# Tuning a nanobody against a Clostridium ATP-cone protein

The target, an ATP-cone domain-containing protein from Clostridium: MNVIKKDGSIQNLNIEKIQTSIINASNDINFSLNSSDIKDISNEIITVLNKIRKDNTSTYELVGITIKSLIKLGFRDIAKSYFSHNLI

The starting binder, a 122-residue nanobody: QVQLVESGGGLVQAGGSLRLSCAASGSTSGIKQQGWYRQAPGKQRELVAVINEFGLTAYADSVEGRSTISSDNAKNTVYLQLSSLKPEDTAVYYCNALKLSGEPSGKFTHYWGQGTQVTVSS

The two are predicted to dock like this:
């Protein structure tokens, strides 16, 4: 799965980078995610991506899927923090 | 495909309040985020406030605590309430919408309104 950046460049999807961004967002609101939560959030993101995209996604779509996944799994406060740090 | 029309700008005294409105029309399905940006003379365009499809909001530090962004999905309209206005809030305010397509790549487009002038006098 490739990610089309804002400038049109293409990078491979790096789930660790997404996980780091989620962890940073949770830390900014003094909430600790455990490894099981991080795994569940990551699996939801990948599941949604694979349902709607074959080869490519965009940075904007990936941010939106991450926010949706966080909300679905009950992490709305983290989703708000993530949104404020990943403005597009 | 998406047309954005701002209204509510004008001249206001310092310490006053103003409500800006942005009506969206056209192909509005797929809008994921709407927001307000502003540009003062000689400065770069800056974020003021954004709201996403889930109702999450974010604000620039310069307006935090003095602004509220909200949406009326039935009217396809987004509002920005500014209070405790200062001369440094003087700028052209632009409405923005981010629309993601259903294309295989997840391509996106920013749509901009024409802008509305806000002038805050001391």
């Amino acid at each position: 799965m490739n990610v089309i950046k804002k400038d049109g460049s293409i990078q491979n999807l790096n789930i660790e980078k997404i996980q780091t961004s989620i962890i940073n967002a949770s830390n900014d609101i003094n909430f600790s995610l455990n490894s099981s939560d991080i795994k569940d959030i990551s699996n939801e993101i990948i599941t949604v991506l694979n349902k709607i995209r074959k080869d490519n996604t965009s940075t904007y779509e990936l941010v939106g899927i991450t926010i949706k996944s966080l909300i679905k799994l009950g992490f709305r406060d983290i989703a708000k923090s993530y949104f404020s740090h990943n403005l597009i | 495909q998406v047309q954005l029309v701002e209204s509510g700008g004008g001249l206001v005294q310092a310490g006053g309040s103003l409500r800006l409105s942005c009506a969206a029309s056209g192909s509005t399905s797929g809008i994921k985020q709407q927001g307000w940006y502003r540009q003062a003379p000689g400065k770069q365009r800056e974020l003021v406030a954004v709201i996403n499809e889930f109702g999450l909001t974010a604000y620039a530090d310069s307006v935090e605590g003095r602004s509220t962004i909200s949406s009326d999905n039935a009217k396809n309209t987004v509002y920005l309430q500014l209070s405790s206005l200062k001369p440094e809030d003087t700028a052209v305010y632009y409405c923005n919408a981010l629309k993601l397509s259903g294309e295989p790549s997840g391509k996106f487009t920013h749509y901009w309104g024409q802008g509305t002038q806000v002038t805050v006098s001391s």

The site is mostly helical, running from the target's Tyr60 past Ile67 and Ile71 to Phe83, with strand and loop residues such as Ile4, Arg53, Ser58 and Ile88 alongside. The nanobody's CDR2 loop covers the area around Ile67 and Phe83, with help from CDR1, while CDR3 works around Tyr60. Numbering is sequential along each chain, with no antibody scheme.

Every structure and binding outcome here is computed, not measured. A script picks the swaps, and each design is compared with the best so far, the incumbent.

## Leu56 to Ile, Gly106 to Asp

Could Leu56 to Ile and Gly106 to Asp give the binder a tighter hold? No, the predicted hold is looser.

In CDR2, Ile56 trades the target's Ala79 for Ile71. Its neighbor Phe54 picks up the target's Gly64 but loses Ile71 and a backbone hydrogen bond to Arg76. In CDR3, Asp106 rests against the target's Ile4, giving up glycine's backbone bond to Ser58. Either swap could be responsible.

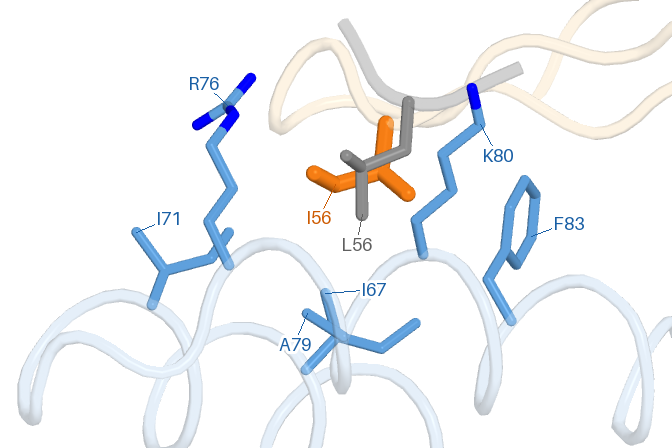
Leu56 to Ile near the target's Ile71, Ala79 and Phe83, with the old side chain gray, the new one orange and target residues blue. These views use one predicted model apiece and draw its polar contacts as dashes; a bond that most other predictions lack is treated as absent in the text.

## Pro104 to Tyr, Phe108 to Trp

Do Pro104 to Tyr and Phe108 to Trp leave binding intact? No, they impair predicted binding.

Both add bulk to CDR3. Tyr104, like the proline, only grazes the target. Trp108 keeps the target's Lys6 and Tyr60 but exchanges Ser58 for Ile88, and the binder's Gly106 loses its bond to Ser58. The larger rings may nudge the loop off that strand.

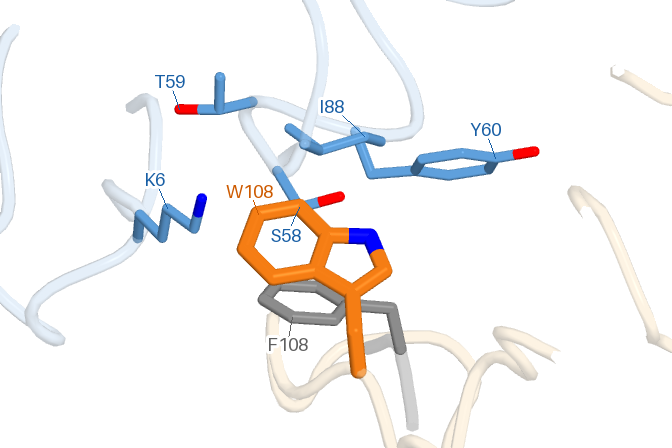
Phe108 to Trp beside the target's Lys6, Ser58, Tyr60 and Ile88.

## Phe54 to Trp

Does Phe54 to Trp strengthen the binder's grip? No, predicted binding gets much weaker.

Phe54 lies against the target's Ile67, Lys68 and Ile71. Tryptophan keeps both isoleucines and reaches Gly64, but loses Lys68 and the backbone bond to Arg76. Over in CDR3, Gly106's bond to the target's Ser58 also goes. This lone swap suggests that a double ring fits the spot poorly, however hydrophobic it is.

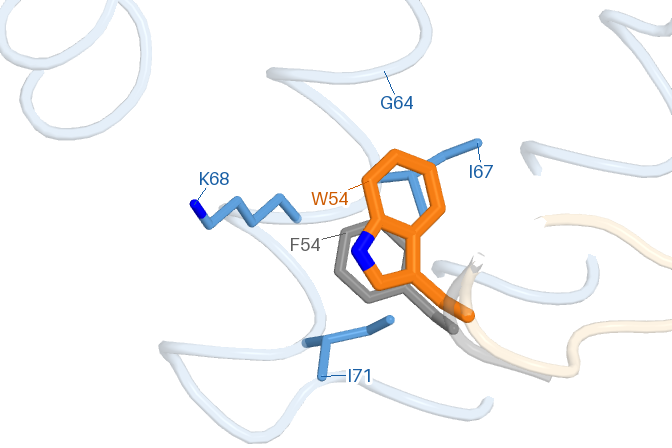
Phe54 to Trp among the target's Gly64, Ile67, Lys68 and Ile71.

## Asn52 to Phe, Leu100 to His, His110 to Val

Do Asn52 to Phe, Leu100 to His and His110 to Val make a better binder? No, a far worse one is predicted.

In the incumbent, Asn52 sits against the target's Phe83, Leu100 covers Tyr60 and Glu61, and His110 brushes Ile88. The new design has no reliable modeled placement, so crowding at Phe83 or lost hydrophobic cover at Tyr60 are only guesses.

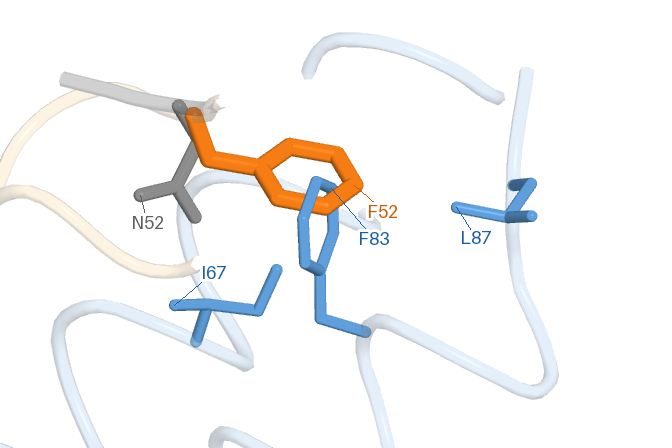
Asn52 to Phe, overlaid on the incumbent's pose, near the target's Ile67, Phe83 and Leu87.

## Leu56 to Ser, Leu98 to Phe, Leu100 to Gly

Could Leu56 to Ser, Leu98 to Phe and Leu100 to Gly tighten the hold? No, the computed hold is far looser.

Leu56 normally lies along the target's helix from Arg76 to Phe83, while Leu98 and Leu100 both meet Tyr60. Serine and glycine remove hydrophobic surface, and phenylalanine demands more room. That plausibly hurts, but the resulting complex is too uncertain to show how.

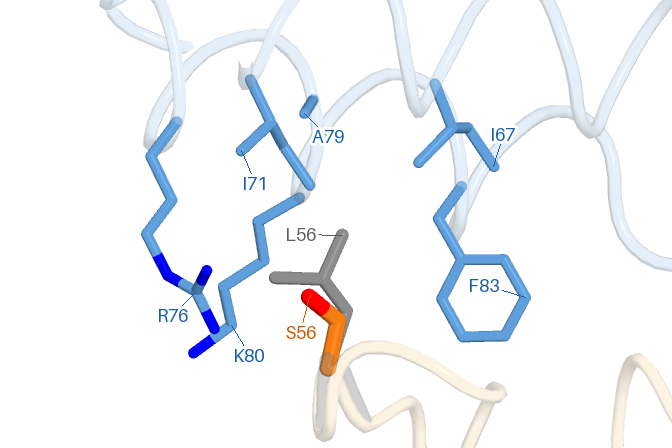
Leu56 to Ser, overlaid on the incumbent's pose, facing the target's Arg76, Ala79, Lys80 and Phe83.

## Phe108 to Tyr

Does Phe108 to Tyr leave binding intact? Yes, predicted binding is essentially untouched.

The ring stays on the target's Tyr60, exchanges Lys6 and Ser58 for Glu61, and gains a hydrogen bond to Tyr60's backbone. Gains and losses seem to cancel, and the starting design remains the incumbent.

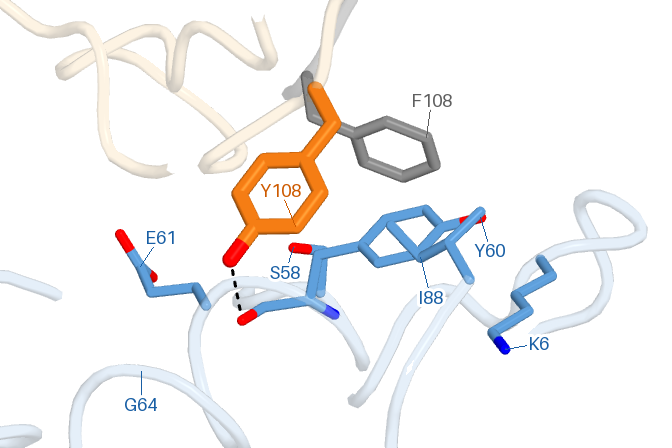
Phe108 to Tyr near the target's Lys6, Ser58, Tyr60 and Glu61.

## Gln33 to Tyr, Gly102 to Lys

Do Gln33 to Tyr and Gly102 to Lys strengthen the grip? Yes, predicted binding is stronger.

CDR1's Gln33 touches only the target's Phe83. Tyr33 spans Tyr60, Phe83 and Ile88 and hydrogen-bonds to the backbone of Tyr60 and Gly64, although the binder's Leu98 gives up Ile88. A ring with a polar tip suits hydrophobic surroundings that have backbone within reach. CDR3's Lys102 merely skims the target's Arg53, so tyrosine is the likelier contributor, though it is not tested alone. Both swaps carry forward.

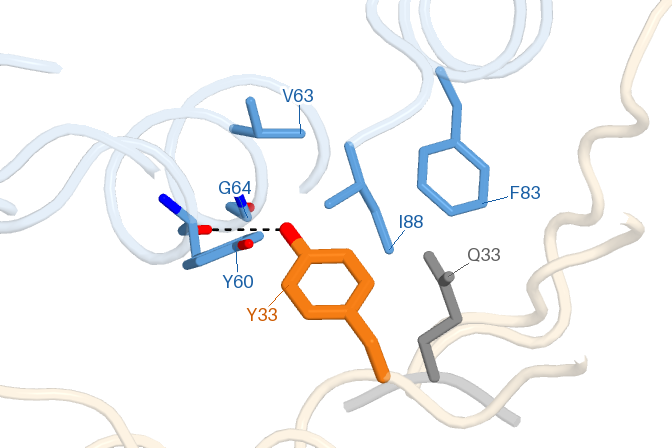
Gln33 to Tyr among the target's Tyr60, Gly64, Phe83 and Ile88.

## Phe54 to Ile, Gly106 to Glu

Do Phe54 to Ile and Gly106 to Glu make a better binder? No, the prediction is far worse.

Isoleucine removes the flat ring from the target's Ile67, Lys68 and Ile71. Glutamate adds size and charge where glycine lightly touches the target's Ile4, Arg53 and Ser58. No trustworthy pose emerges to tell these effects apart.

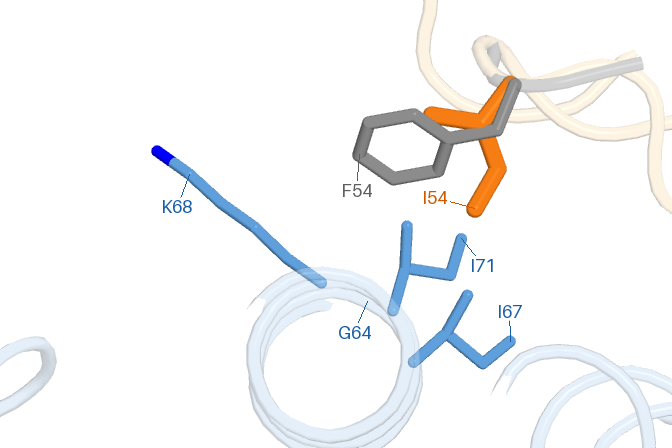
Phe54 to Ile, overlaid on the incumbent's pose, beside the target's Ile67, Lys68 and Ile71.

## Pro104 to Ala

Could Pro104 to Ala give a tighter hold? Yes, the modeled hold is tighter.

Proline only brushes the target's Arg53 and Asn56, whereas Ala104 forms a backbone hydrogen bond to Arg53. Removing proline's ring frees the backbone, which may let CDR3 settle against the target without adding bulk. Ala104 joins the incumbent.

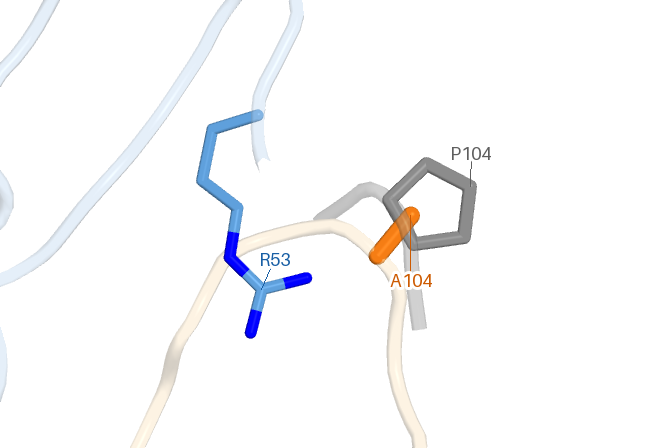
Pro104 to Ala next to the target's Arg53.

## Leu56 to Ile, Ser105 to Thr, Gly106 to Asp

Do Leu56 to Ile, Ser105 to Thr and Gly106 to Asp leave binding intact? No, predicted binding suffers badly.

Ile56 again trades away the target's Ala79, reaching Ile71 and Arg76, and the binder's Phe54 loses Ile67. In CDR3, Thr105 loses serine's light contacts, and the backbone bonds from position 106 to the target's Ser58 and from Ala104 to Arg53 disappear. Both loops are disturbed, and packing gained elsewhere evidently does not compensate.

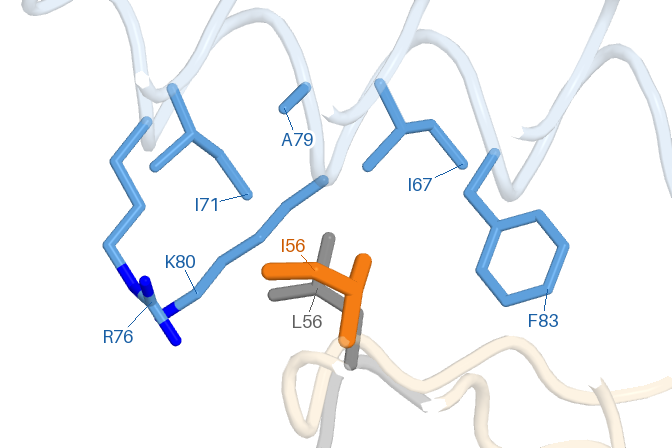
Leu56 to Ile near the target's Ile67, Ile71, Arg76 and Ala79.

## Lys107 to Leu

Does Lys107 to Leu strengthen the grip? No, predicted binding stays roughly where it was.

This CDR3 lysine has no steady partner. Leucine finds the target's Ile4, a natural hydrophobic match, and the binder's Val50 gains Ile88. The added contacts bring no clear benefit, so the swap is set aside.

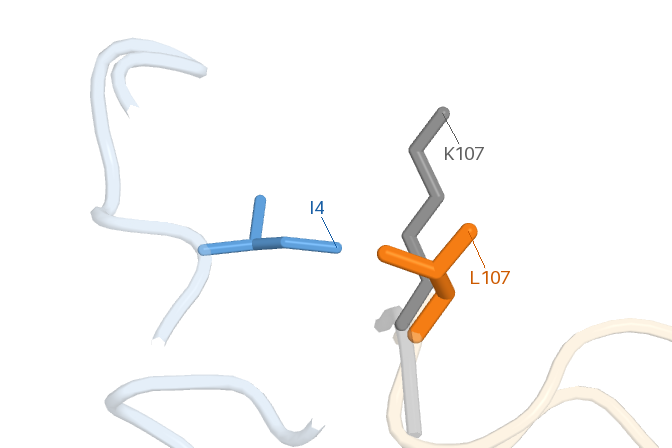
Lys107 to Leu beside the target's Ile4.

## Thr57 to Leu, Ala58 to Met, Leu98 to Phe

Do Thr57 to Leu, Ala58 to Met and Leu98 to Phe make a better binder? No, it is expected to be far worse.

All three enlarge side chains. The binder's Thr57 and Ala58 sit by the target's Phe83, and Leu98 meets Tyr60 and Ile88. Overfilling is plausible, but without a dependable pose it cannot be pinned on any one swap.

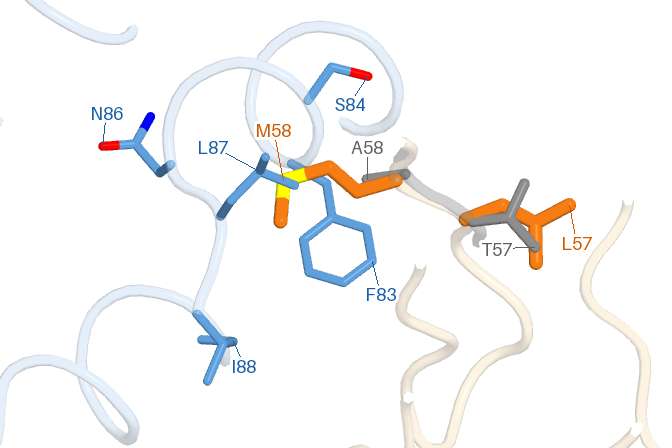
Ala58 to Met and Thr57 to Leu, overlaid on the incumbent's pose, near the target's Phe83, Ser84 and Leu87.

## Ile31 to Ala, Lys107 to Leu, Phe108 to Tyr

Could Ile31 to Ala, Lys107 to Leu and Phe108 to Tyr tighten the hold? Yes, a tighter hold is predicted.

Leu107 now lies across the target's Ile4, Asn56, Thr57 and Ser58, and Tyr108 covers Ser58 and Tyr60. The binder's Ser101 gains a backbone bond to the target's Arg53, while Ala104 and Gly106 lose theirs.

The swaps at 107 and 108 each made little difference alone, so they may cooperate to reseat CDR3. CDR1's position 31 has no steady target contact before or after, though an indirect effect is possible. All three carry forward.

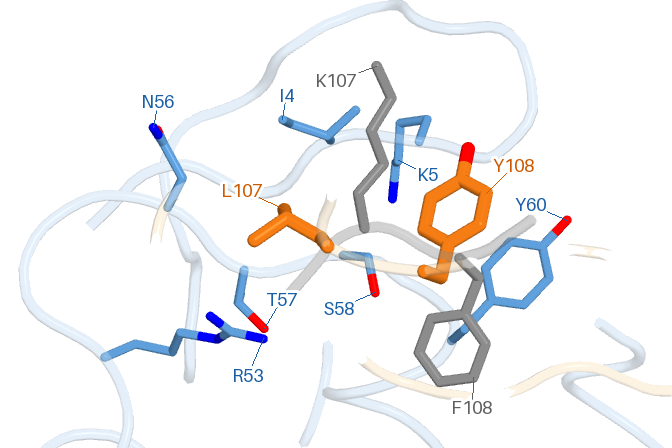
Phe108 to Tyr and Lys107 to Leu along the target's Ile4, Asn56, Thr57, Ser58 and Tyr60.

## Leu56 to Ile, Tyr108 to Gly

Do Leu56 to Ile and Tyr108 to Gly leave binding intact? No, computed binding falls sharply.

Gly108 hardly reaches the target's Tyr60, and Leu107 slips off the target's Asn56 and Thr57, suggesting that the ring supports its neighbor. Ile56 spreads onto the target's Ile67, Ile71 and Arg76 but leaves Ala79, and Phe54 loses Ile67. Every design with Ile56 has cost Phe54 a contact, so the two may compete for space.

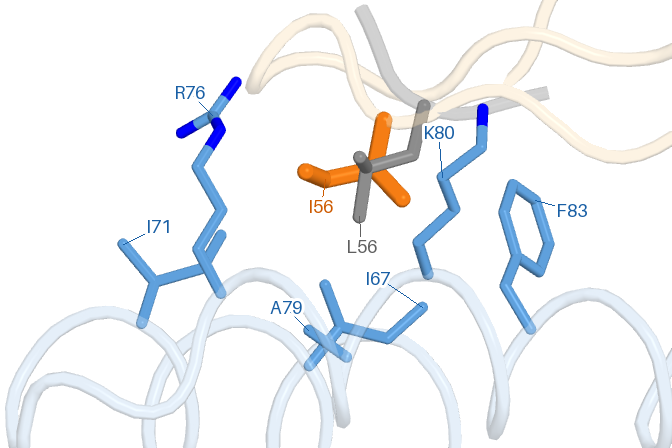
Leu56 to Ile among the target's Ile67, Ile71, Ala79 and Phe83.

## Leu56 to Val, Ala58 to Val, Tyr108 to Trp

Do Leu56 to Val, Ala58 to Val and Tyr108 to Trp strengthen the grip? No, predicted binding is much weaker.

Valine shortens one side chain on the target's Phe83 and widens another, while tryptophan enlarges the ring on Tyr60. A poorer shape match could be the cause, but the binder's placement is too doubtful to say.

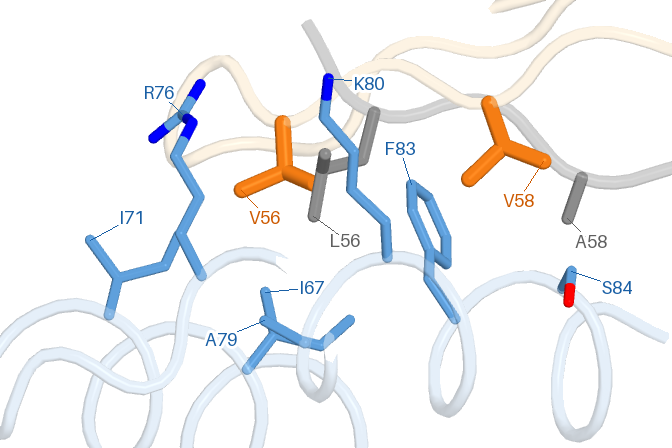
Leu56 to Val and Ala58 to Val near the target's Ala79, Lys80, Phe83 and Ser84.

## Phe54 to Tyr, Ala58 to Asn, Tyr108 to Leu

Do Phe54 to Tyr, Ala58 to Asn and Tyr108 to Leu make a better binder? No, a much worse one is predicted.

Tyr54 keeps phenylalanine's contacts, and Asn58 adds hydrogen bonds to the backbone of the target's Phe83 and Ser84. Leu108 keeps the target's Tyr60 but drops Ser58. The binder's Val50, Leu100 and Ser101 also lose contacts, though Gly106 regains its bond. New hydrogen bonds are no guarantee, and the contacts do not single out a cause.

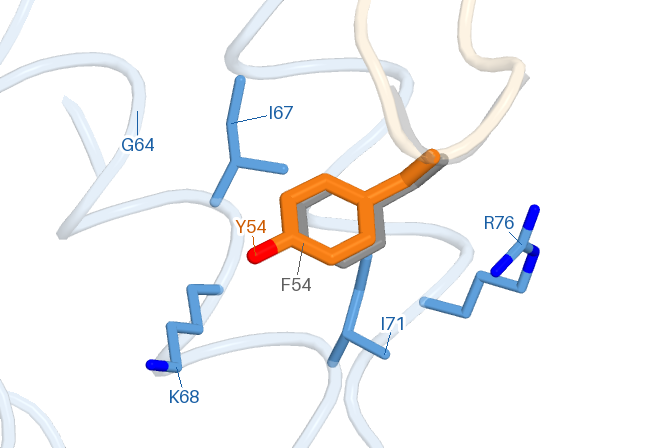
Phe54 to Tyr beside the target's Ile67, Lys68, Ile71 and Arg76.

## What this target wants

The best design carries Ile31 to Ala, Gln33 to Tyr, Gly102 to Lys, Pro104 to Ala, Lys107 to Leu and Phe108 to Tyr. It is predicted to bind far better than the start, with a confidently modeled interface.

Its sequence: QVQLVESGGGLVQAGGSLRLSCAASGSTSGAKYQGWYRQAPGKQRELVAVINEFGLTAYADSVEGRSTISSDNAKNTVYLQLSSLKPEDTAVYYCNALKLSKEASGLYTHYWGQGTQVTVSS

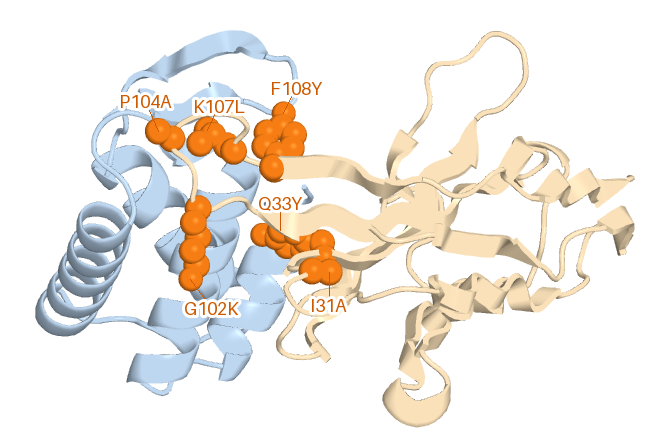
The whole final complex, with the target pale blue, the binder pale orange and changed side chains as orange spheres.

The predictions favor tyrosine at binder position 33, bridging the target's Tyr60, Phe83 and Ile88 while bonding to nearby backbone. They favor leaving CDR2 as it is: Phe54 on the target's Ile67, Lys68 and Ile71, Leu56 on Ala79, Lys80 and Phe83, and compact Val50, Asn52 and Ala58 around Phe83.

In CDR3, they favor alanine over proline at 104 and a backbone that can bond to the target's Arg53. Leu107 paired with Tyr108 covers the strand surface leading to the target's Tyr60, with Leu98 and Leu100 retained on Tyr60 and Glu61.

The clearest thing to avoid is tryptophan at 54. The predictions also disfavor designs that replace Leu56, enlarge Ala58, put an acid at 106, or use tryptophan or a nonaromatic residue at 108, though those swaps always came with others.